The target is the iron-sulfur cluster assembly protein CyaY.

Target sequence: MSDPPPSSAAPAAGPSEARPLSDSEFHARANAILAAIEAALDRWLQADEIDIDGQRTGGLLELVFPGGGKVVVNTQPPLHELWLAARTGGYHFRLVDGRWVDSRSGGEFFAMLSREISAQAGRPLAIEPPA

Starting nanobody, numbered sequentially along the chain: QLQLVETGGGLVKPGGSLRLSCVVSGFSVSDNDMAWVRQAPGKELEWVSSIKAKDGSTYYEDSVKGRFTISTDNAKNTLYLQMSSLKPEDTAVYYCAREAGIRLQGMIFYSHWGQGTQVTVSS

In silico complex, binder last:
């Protein structure tokens, strides 16, 4: 197996370049994400699974758990980033090839958010990307 | 509809002065903690100055103390940053931001941002 892989991977999305977003595209995508989180909180409350209070102000969404724990999701329009803050630390996501990816860990936003929410709630909870 | 619109940026020589304005609609600057935050080329966002709604107290990053003054004009619903003794390292896009009243692990969060105004300090 000495042949290099074919350069047919050439226009595969290069991980070295995030595609630029316009400000309006960023706001639309970020707002859809915050709305999807709020919708998940409402579904869990309506299903009597857990009462997580979501407090939204502009591009900031604070999740307050039973027992007082918090997770914060905040848009950062100047950087076109989503920020996630939890007891484990802060994470900064940029859109890369259709996915919101933390620059240090490579983790995907919804997977990491679901992990932090589950940890605070003490039970498995998941939030899927908006349709 | 909430908007923050910065103006007043431009090109200025070292030692010069500029006044940045941020006209706000959709909420009152007098009822909200407000901030200026800047981003120099290739750098992270840097908090510059804040003004507290409760009592008008002002706070400044060490590198701008004595040179920059934050203020409001409540009748015009406008936030200002008066900059003097400008240095090349003050070159940045300056953003007006509404502080959220939330802290987590010492971090300050912002609920709303303007589009930014470019300040360039160069000979």
């Amino acid at each position: 197996m000495s042949d290099p892989p074919p350069s047919s991977a050439a226009p595969a999305a290069g991980p070295s370049e995030a595609r630029p977003l316009s400000d309006s595209e960023f706001h639309a995508r970020a707002n859809a994400i915050l709305a999807a989180i709020e919708a998940a909180l409402d579904r869990w409350l309506q299903a009597d699974e857990i009462d997580i209070d979501g407090q939204r102000t502009g591009g900031l969404l604070e999740l307050v758990f039973p027992g007082g724990g918090k997770v914060v999701v905040n848009t950062q329009p100047p950087l076109h980033e989503l920020w996630l803050a939890a007891r484990t630390g802060g994470y900064h996501f940029r859109l890369v090839d259709g996915r919101w990816v933390d620059s240090r860990s490579g983790g995907e936003f919804f997977a990491m958010l679901s992990r932090e929410i589950s940890a605070q709630a003490g039970r498995p909870l998941a939030i899927e990307p908006p349709a | 509809q909430l908007q923050l619109v910065e103006t007043g940026g431009g090109l200025v020589k070292p030692g010069g002065s500029l006044r940045l304005s941020c006209v706000v609609s959709g909420f009152s600057v007098s009822d909200n903690d407000m901030a200026w935050v800047r981003q120099a080329p290739g750098k992270e966002l840097e908090w510059v100055s804040s003004i507290k709604a409760k009592d008008g107290s002002t706070y400044y990053e060490d590198s701008v103390k004595g040179r920059f003054t934050i203020s409001t004009d409540n009748a015009k619903n406008t936030l200002y940053l008066q900059m003097s003794s400008l240095k090349p390292e003050d070159t940045a896009v300056y953003y007006c931001a509404r502080e959220a009243g939330i802290r987590l692990q010492g971090m300050i969060f912002y609920s709303h941002w303007g589009q930014g105004t470019q300040v360039t300090v160069s000979s």

All structures and outcomes here are computed predictions, not laboratory measurements.

The first candidate makes two swaps in the binder's CDR3 loop, L to I at position 104 and Y to T at position 110. Its predicted affinity for the target falls sharply. In the starting design, L104 rests against target V72 and A85, and the backbone of Y110 hydrogen-bonds to target N74. Both replacements branch close to the backbone and might disturb the loop, but the candidate has no reliable placement on the target to show this. The starting design remains the reference, the best design so far.

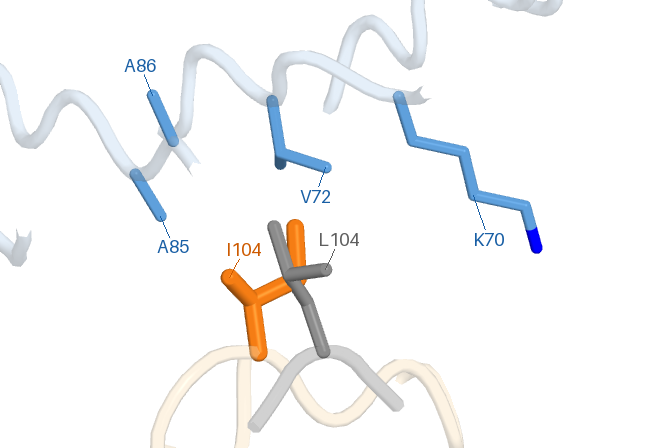
L to I at position 104 near target K70, V72, A85 and A86, with the old side chain gray, the new one orange and target residues blue. Throughout, dashed lines are the polar contacts of just the one model drawn; the description keeps to bonds found in a majority of the models.

The next candidate swaps I to L at position 102 and I to R at position 108. With these, predicted binding improves. Binder residue 102 keeps its contact with target E62 and trades target L60 for V72, while neither residue at 108 touches the target steadily. Leucine may fit the strand surface better, or arginine may suit an exposed position. Both swaps enter the reference.

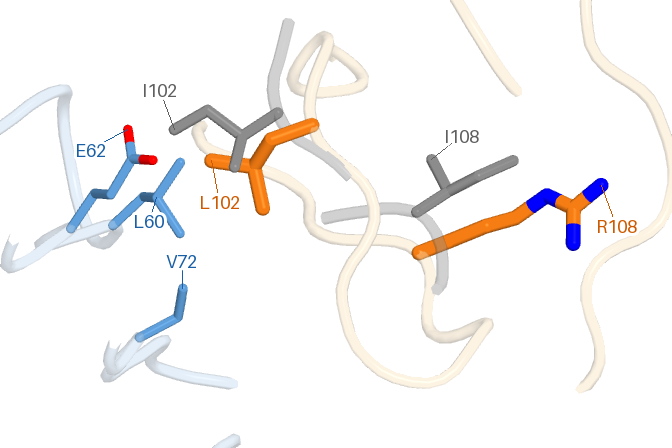
I to L at position 102 and I to R at position 108, with target L60, E62 and V72.

If the binder then acquires Q to Y at position 105 and S to H at position 111, the complex is expected to be more stable. Q105 hydrogen-bonds to the backbone of target R87; Y105 keeps that bond, adds one to the backbone of target K70, and lies against A85, A86 and R87. H111 retains serine's contact with target T57 and backbone pairing with G59, while reaching L60 and bonding to the T57 backbone. Both rings offer a broad surface along with a polar group, which may account for the gain. The pair is carried forward.

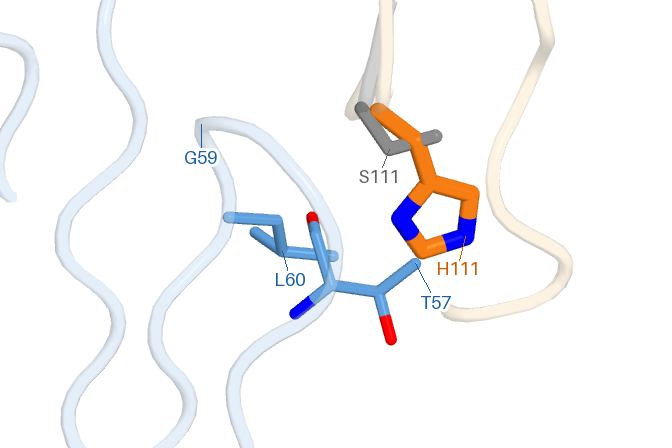
S to H at position 111, with target T57, G59 and L60.

With Y to G at position 105 and H to S at position 111, the binder's modelled hold on the target loosens greatly. G105 loses tyrosine's hydrogen bonds and only grazes target A86, G89 and G90. S111 still pairs with target G59 but gives up L60 and the bond to T57. Removing both rings probably costs packing, and glycine may also make the loop more mobile. The reference is unchanged.

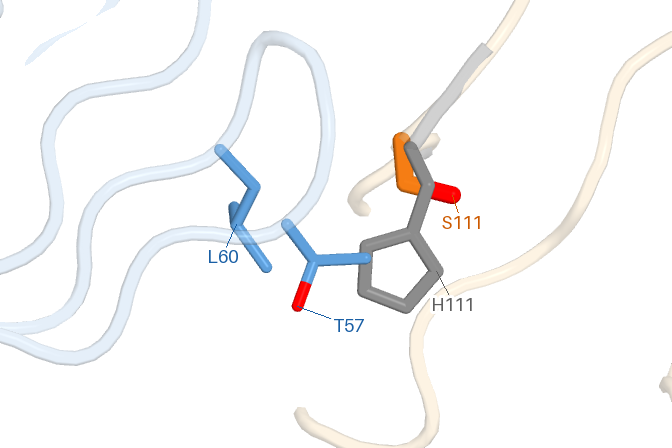
H to S at position 111, with target T57 and L60.

The predicted effect of Y to S at position 105 and R to I at position 108 is to reduce binding. S105 bonds to the backbone of target A86 and touches G89, replacing tyrosine's bonds to K70 and R87. Binder I108 only brushes target W83. Either the smaller side chain at 105 or the loss of arginine could be responsible, and neither swap is kept.

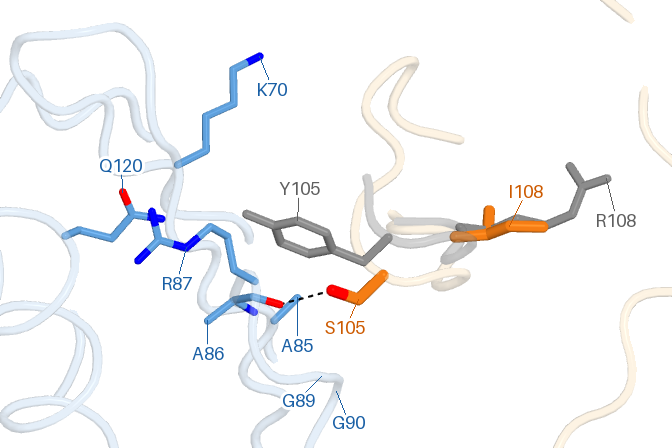
Y to S at position 105 and R to I at position 108, with target K70, A86, R87 and G89.

Carrying Y to H at position 105 and H to D at position 111, the modelled complex appears far less stable than the reference. H105 touches target R87 and G89 and bonds to the backbone of A86 instead of K70 and R87. D111, like serine, keeps the pairing with target G59 but loses L60 and the bond to T57. A carboxylate near that leucine may be costly to shield from water, though its effect is not isolated here.

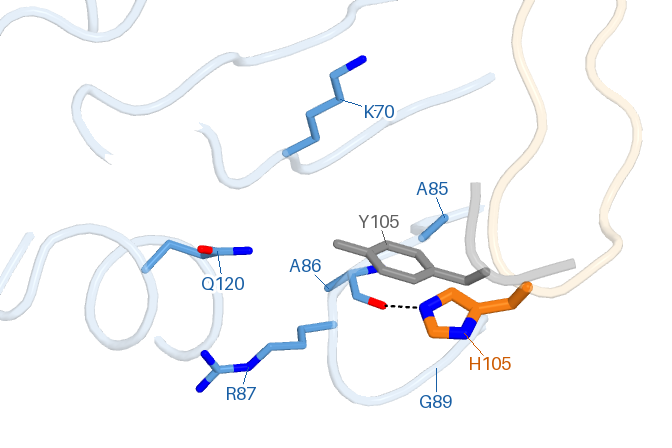
Y to H at position 105, with target K70, A86, R87 and G89.

Another candidate swaps L to F at position 102 and H to D at position 112. Its predicted affinity is roughly maintained. F102 spans target L60, E62 and V72, adding L60 to leucine's contacts, whereas D112 scarcely reaches target G58, on which histidine rests. A gain at one position may offset a loss at the other. The reference stays as it is.

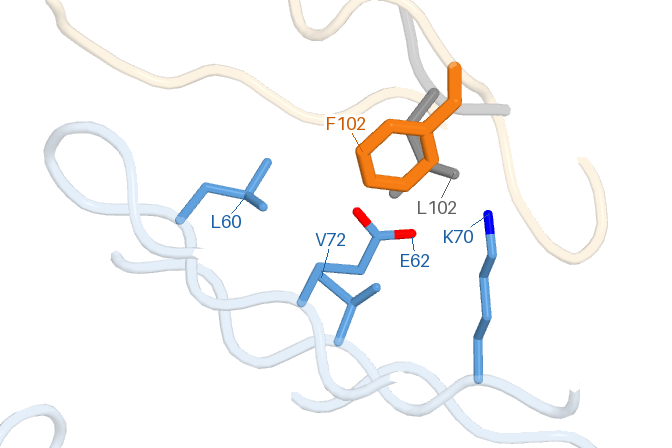
L to F at position 102, with target L60, E62, K70 and V72.

With L to D at position 104 and H to L at position 111, predicted binding weakens severely. In the reference, L104 lies against target K70 and V72, and H111 both packs and hydrogen-bonds at target T57. The candidate has no dependable bound arrangement, so new contacts cannot explain the result. Placing a charge beside valine and removing histidine's polar ring are both plausible costs.

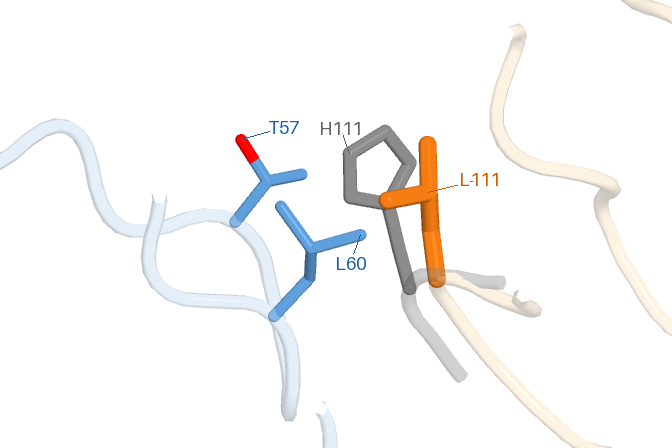
H to L at position 111, with target T57 and L60.

If the binder acquires L to F at position 102 and H to Y at position 112, the complex is expected to be more stable. F102 again covers target L60, E62 and V72, and Y112 rests on target G58. The gain comes despite the loss of two hydrogen bonds, from binder Y105 to target R87 and from binder H111 to target T57.

This candidate differs from the earlier F102 candidate only at 112, so the predictions prefer tyrosine to aspartate there. A likely reason is that glycine leaves the target backbone open for a flat ring to lie on. F102 and Y112 join the reference.

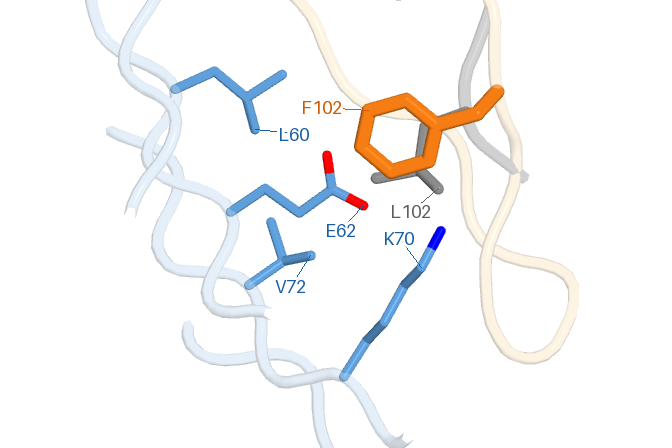
L to F at position 102, beside target L60, E62, K70 and V72.

With F to D at position 102 and Y to L at position 105, the computed hold on the target loosens. D102 makes no lasting contact with the patch that phenylalanine covers, plausibly because it is short and repelled by target E62. L105 touches target A85 and A86, where tyrosine touches A86 and R87. The larger loss of contact is at 102, although either swap may contribute. Both are set aside.

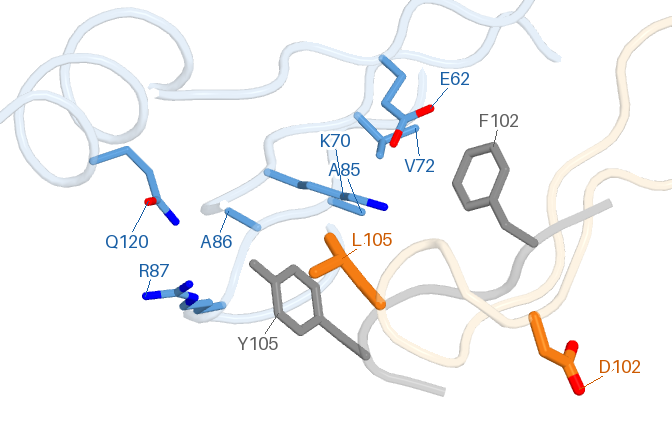
F to D at position 102 and Y to L at position 105, with target E62, V72, A85, A86 and R87.

What M to I at position 107 and F to D at position 109 do is greatly reduce predicted binding. In the reference, M107 meets target W83, A85 and G90, while F109 sits among target L60, V72, N74, W83 and A85. The candidate cannot be placed on the target with any certainty. Aspartate is probably a poor match for this largely nonpolar surface, and isoleucine lacks methionine's flexible reach.

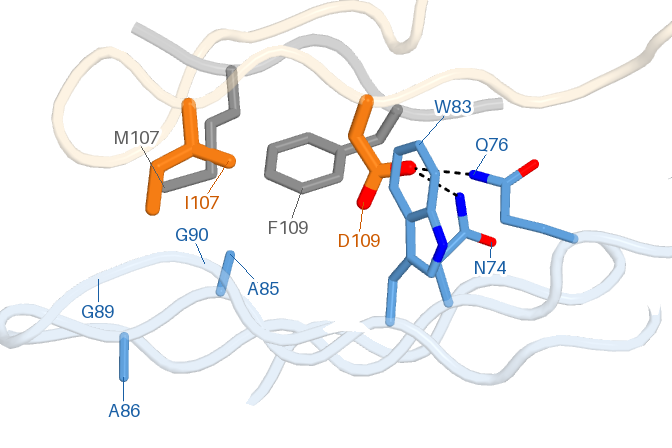
M to I at position 107 and F to D at position 109, with target N74, W83, A85 and G90.

Carrying F to I at position 102 and Y to A at position 105, the modelled complex appears about as stable as the reference. I102 touches only target E62, and A105 only target G89. Elsewhere, binder L45 gains target P78, and binder L104 gains target A85 as binder M107 loses it. These shifts may compensate, but they do not clearly explain the result. Evidently neither ring is indispensable in this setting, although the reference keeps both.

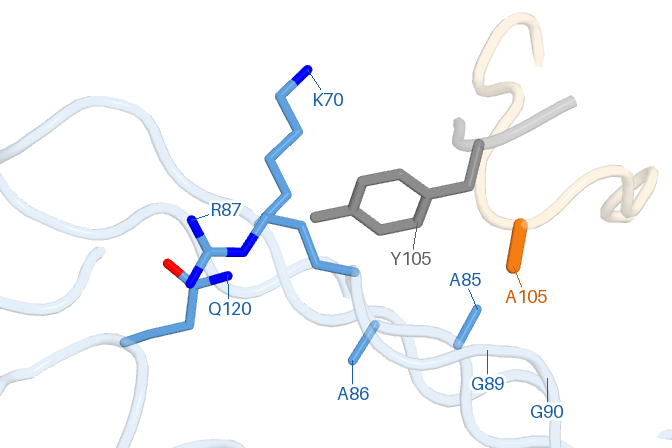
Y to A at position 105, with target A85, A86, R87 and G89.

A further candidate swaps F to Y at position 109 and Y to A at position 110. Its predicted affinity decreases. Y109 keeps most of phenylalanine's contacts but loses target W83, and binder F102 slips off target V72. A110 preserves the backbone hydrogen bond to target N74. The added hydroxyl may shift the ring at 109, or the side chain of Y110 may help support the loop. Neither swap is retained.

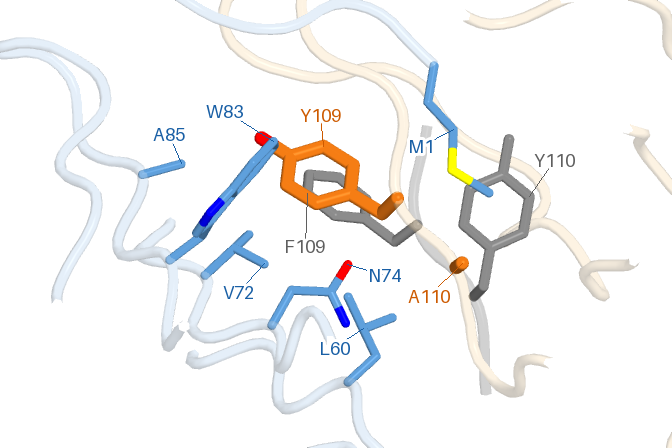
F to Y at position 109 and Y to A at position 110, with target L60, V72, N74, W83 and A85.

With H to T at position 111 and Y to N at position 112, predicted binding weakens. T111 preserves histidine's contacts with target T57 and L60 and its backbone pairing with G59, while N112 only skims target G58. This resembles the behaviour of aspartate at 112 and fits a preference for a ring there, although a cost from threonine cannot be excluded.

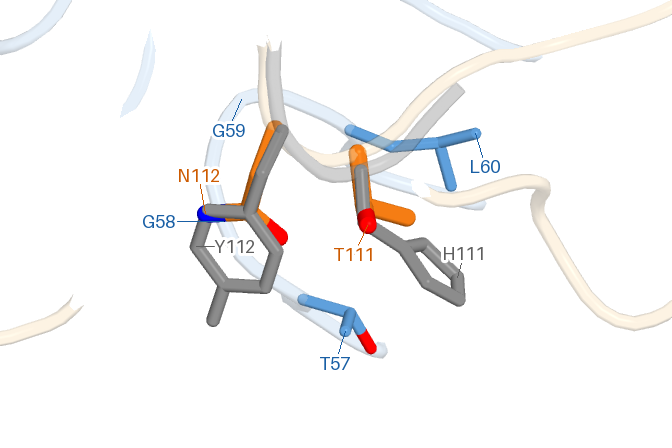
H to T at position 111 and Y to N at position 112, with target T57, G58, G59 and L60.

If the binder acquires Y to I at position 105 and R to W at position 108, the complex is expected to be much less stable. I105 touches target A85 and G89 in place of A86 and R87. W108 finds no steady partner, where arginine just brushes target W83. These contacts do not explain so large a drop, since alanine at 105 accompanies similar shifts and is tolerated. A branched residue at 105 or a bulky one at 108 may unsettle the loop itself.

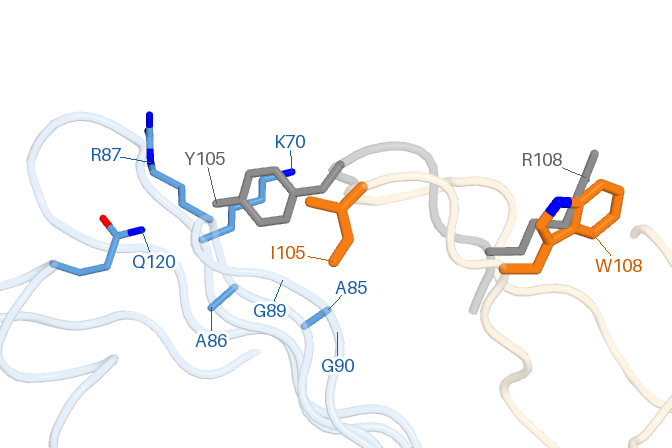
Y to I at position 105 and R to W at position 108, with target A85, A86, R87 and G89.

The best design overall is the reference carrying F102, Y105, R108, H111 and Y112. It is predicted to bind far better than the starting design, and its interface is modelled with confidence.

Its sequence: QLQLVETGGGLVKPGGSLRLSCVVSGFSVSDNDMAWVRQAPGKELEWVSSIKAKDGSTYYEDSVKGRFTISTDNAKNTLYLQMSSLKPEDTAVYYCAREAGFRLYGMRFYHYWGQGTQVTVSS

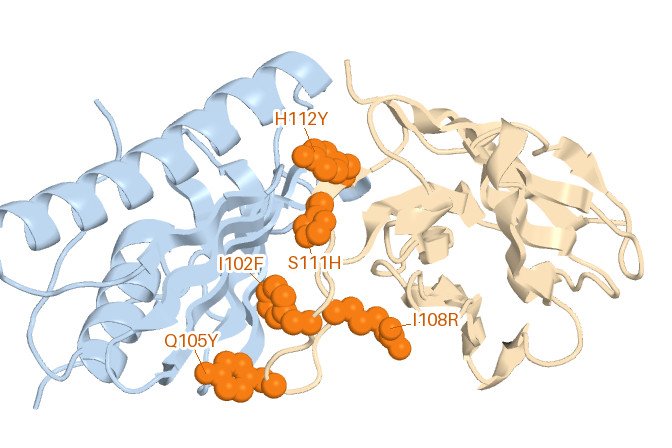
The whole final complex, with the target pale blue, the binder pale orange and the side chains that differ from the start as orange spheres.

Against CyaY, the predictions favor a CDR3 that lays nonpolar and aromatic side chains across the target's strands. Binder F109 has the broadest contact, covering target L60, V72, N74, W83 and A85, with M107 and L104 nearby and a hydrophobic residue at 102. The backbones of binder residues 110 and 111 hydrogen-bond to target N74 and G59. Rings are favored beside these bonds, with histidine at 111 against target T57 and L60 and tyrosine at 112 over target G58. The binder's framework residues Q39, L45, Y95 and W113 complete the interface at target P77, P78 and L79.

The best design has tyrosine at 105, though alanine is tolerated alongside I102, and arginine at 108, where direct contact is minimal. Because the swaps come in pairs, most single-position preferences remain inferences. With that caution, the predictions disfavor aspartate at 102, 104, 109 or 111, short polar side chains at 112, glycine at 105, hydrophobic residues at 108, and even conservative changes to L104 or F109 when Y110 is also replaced.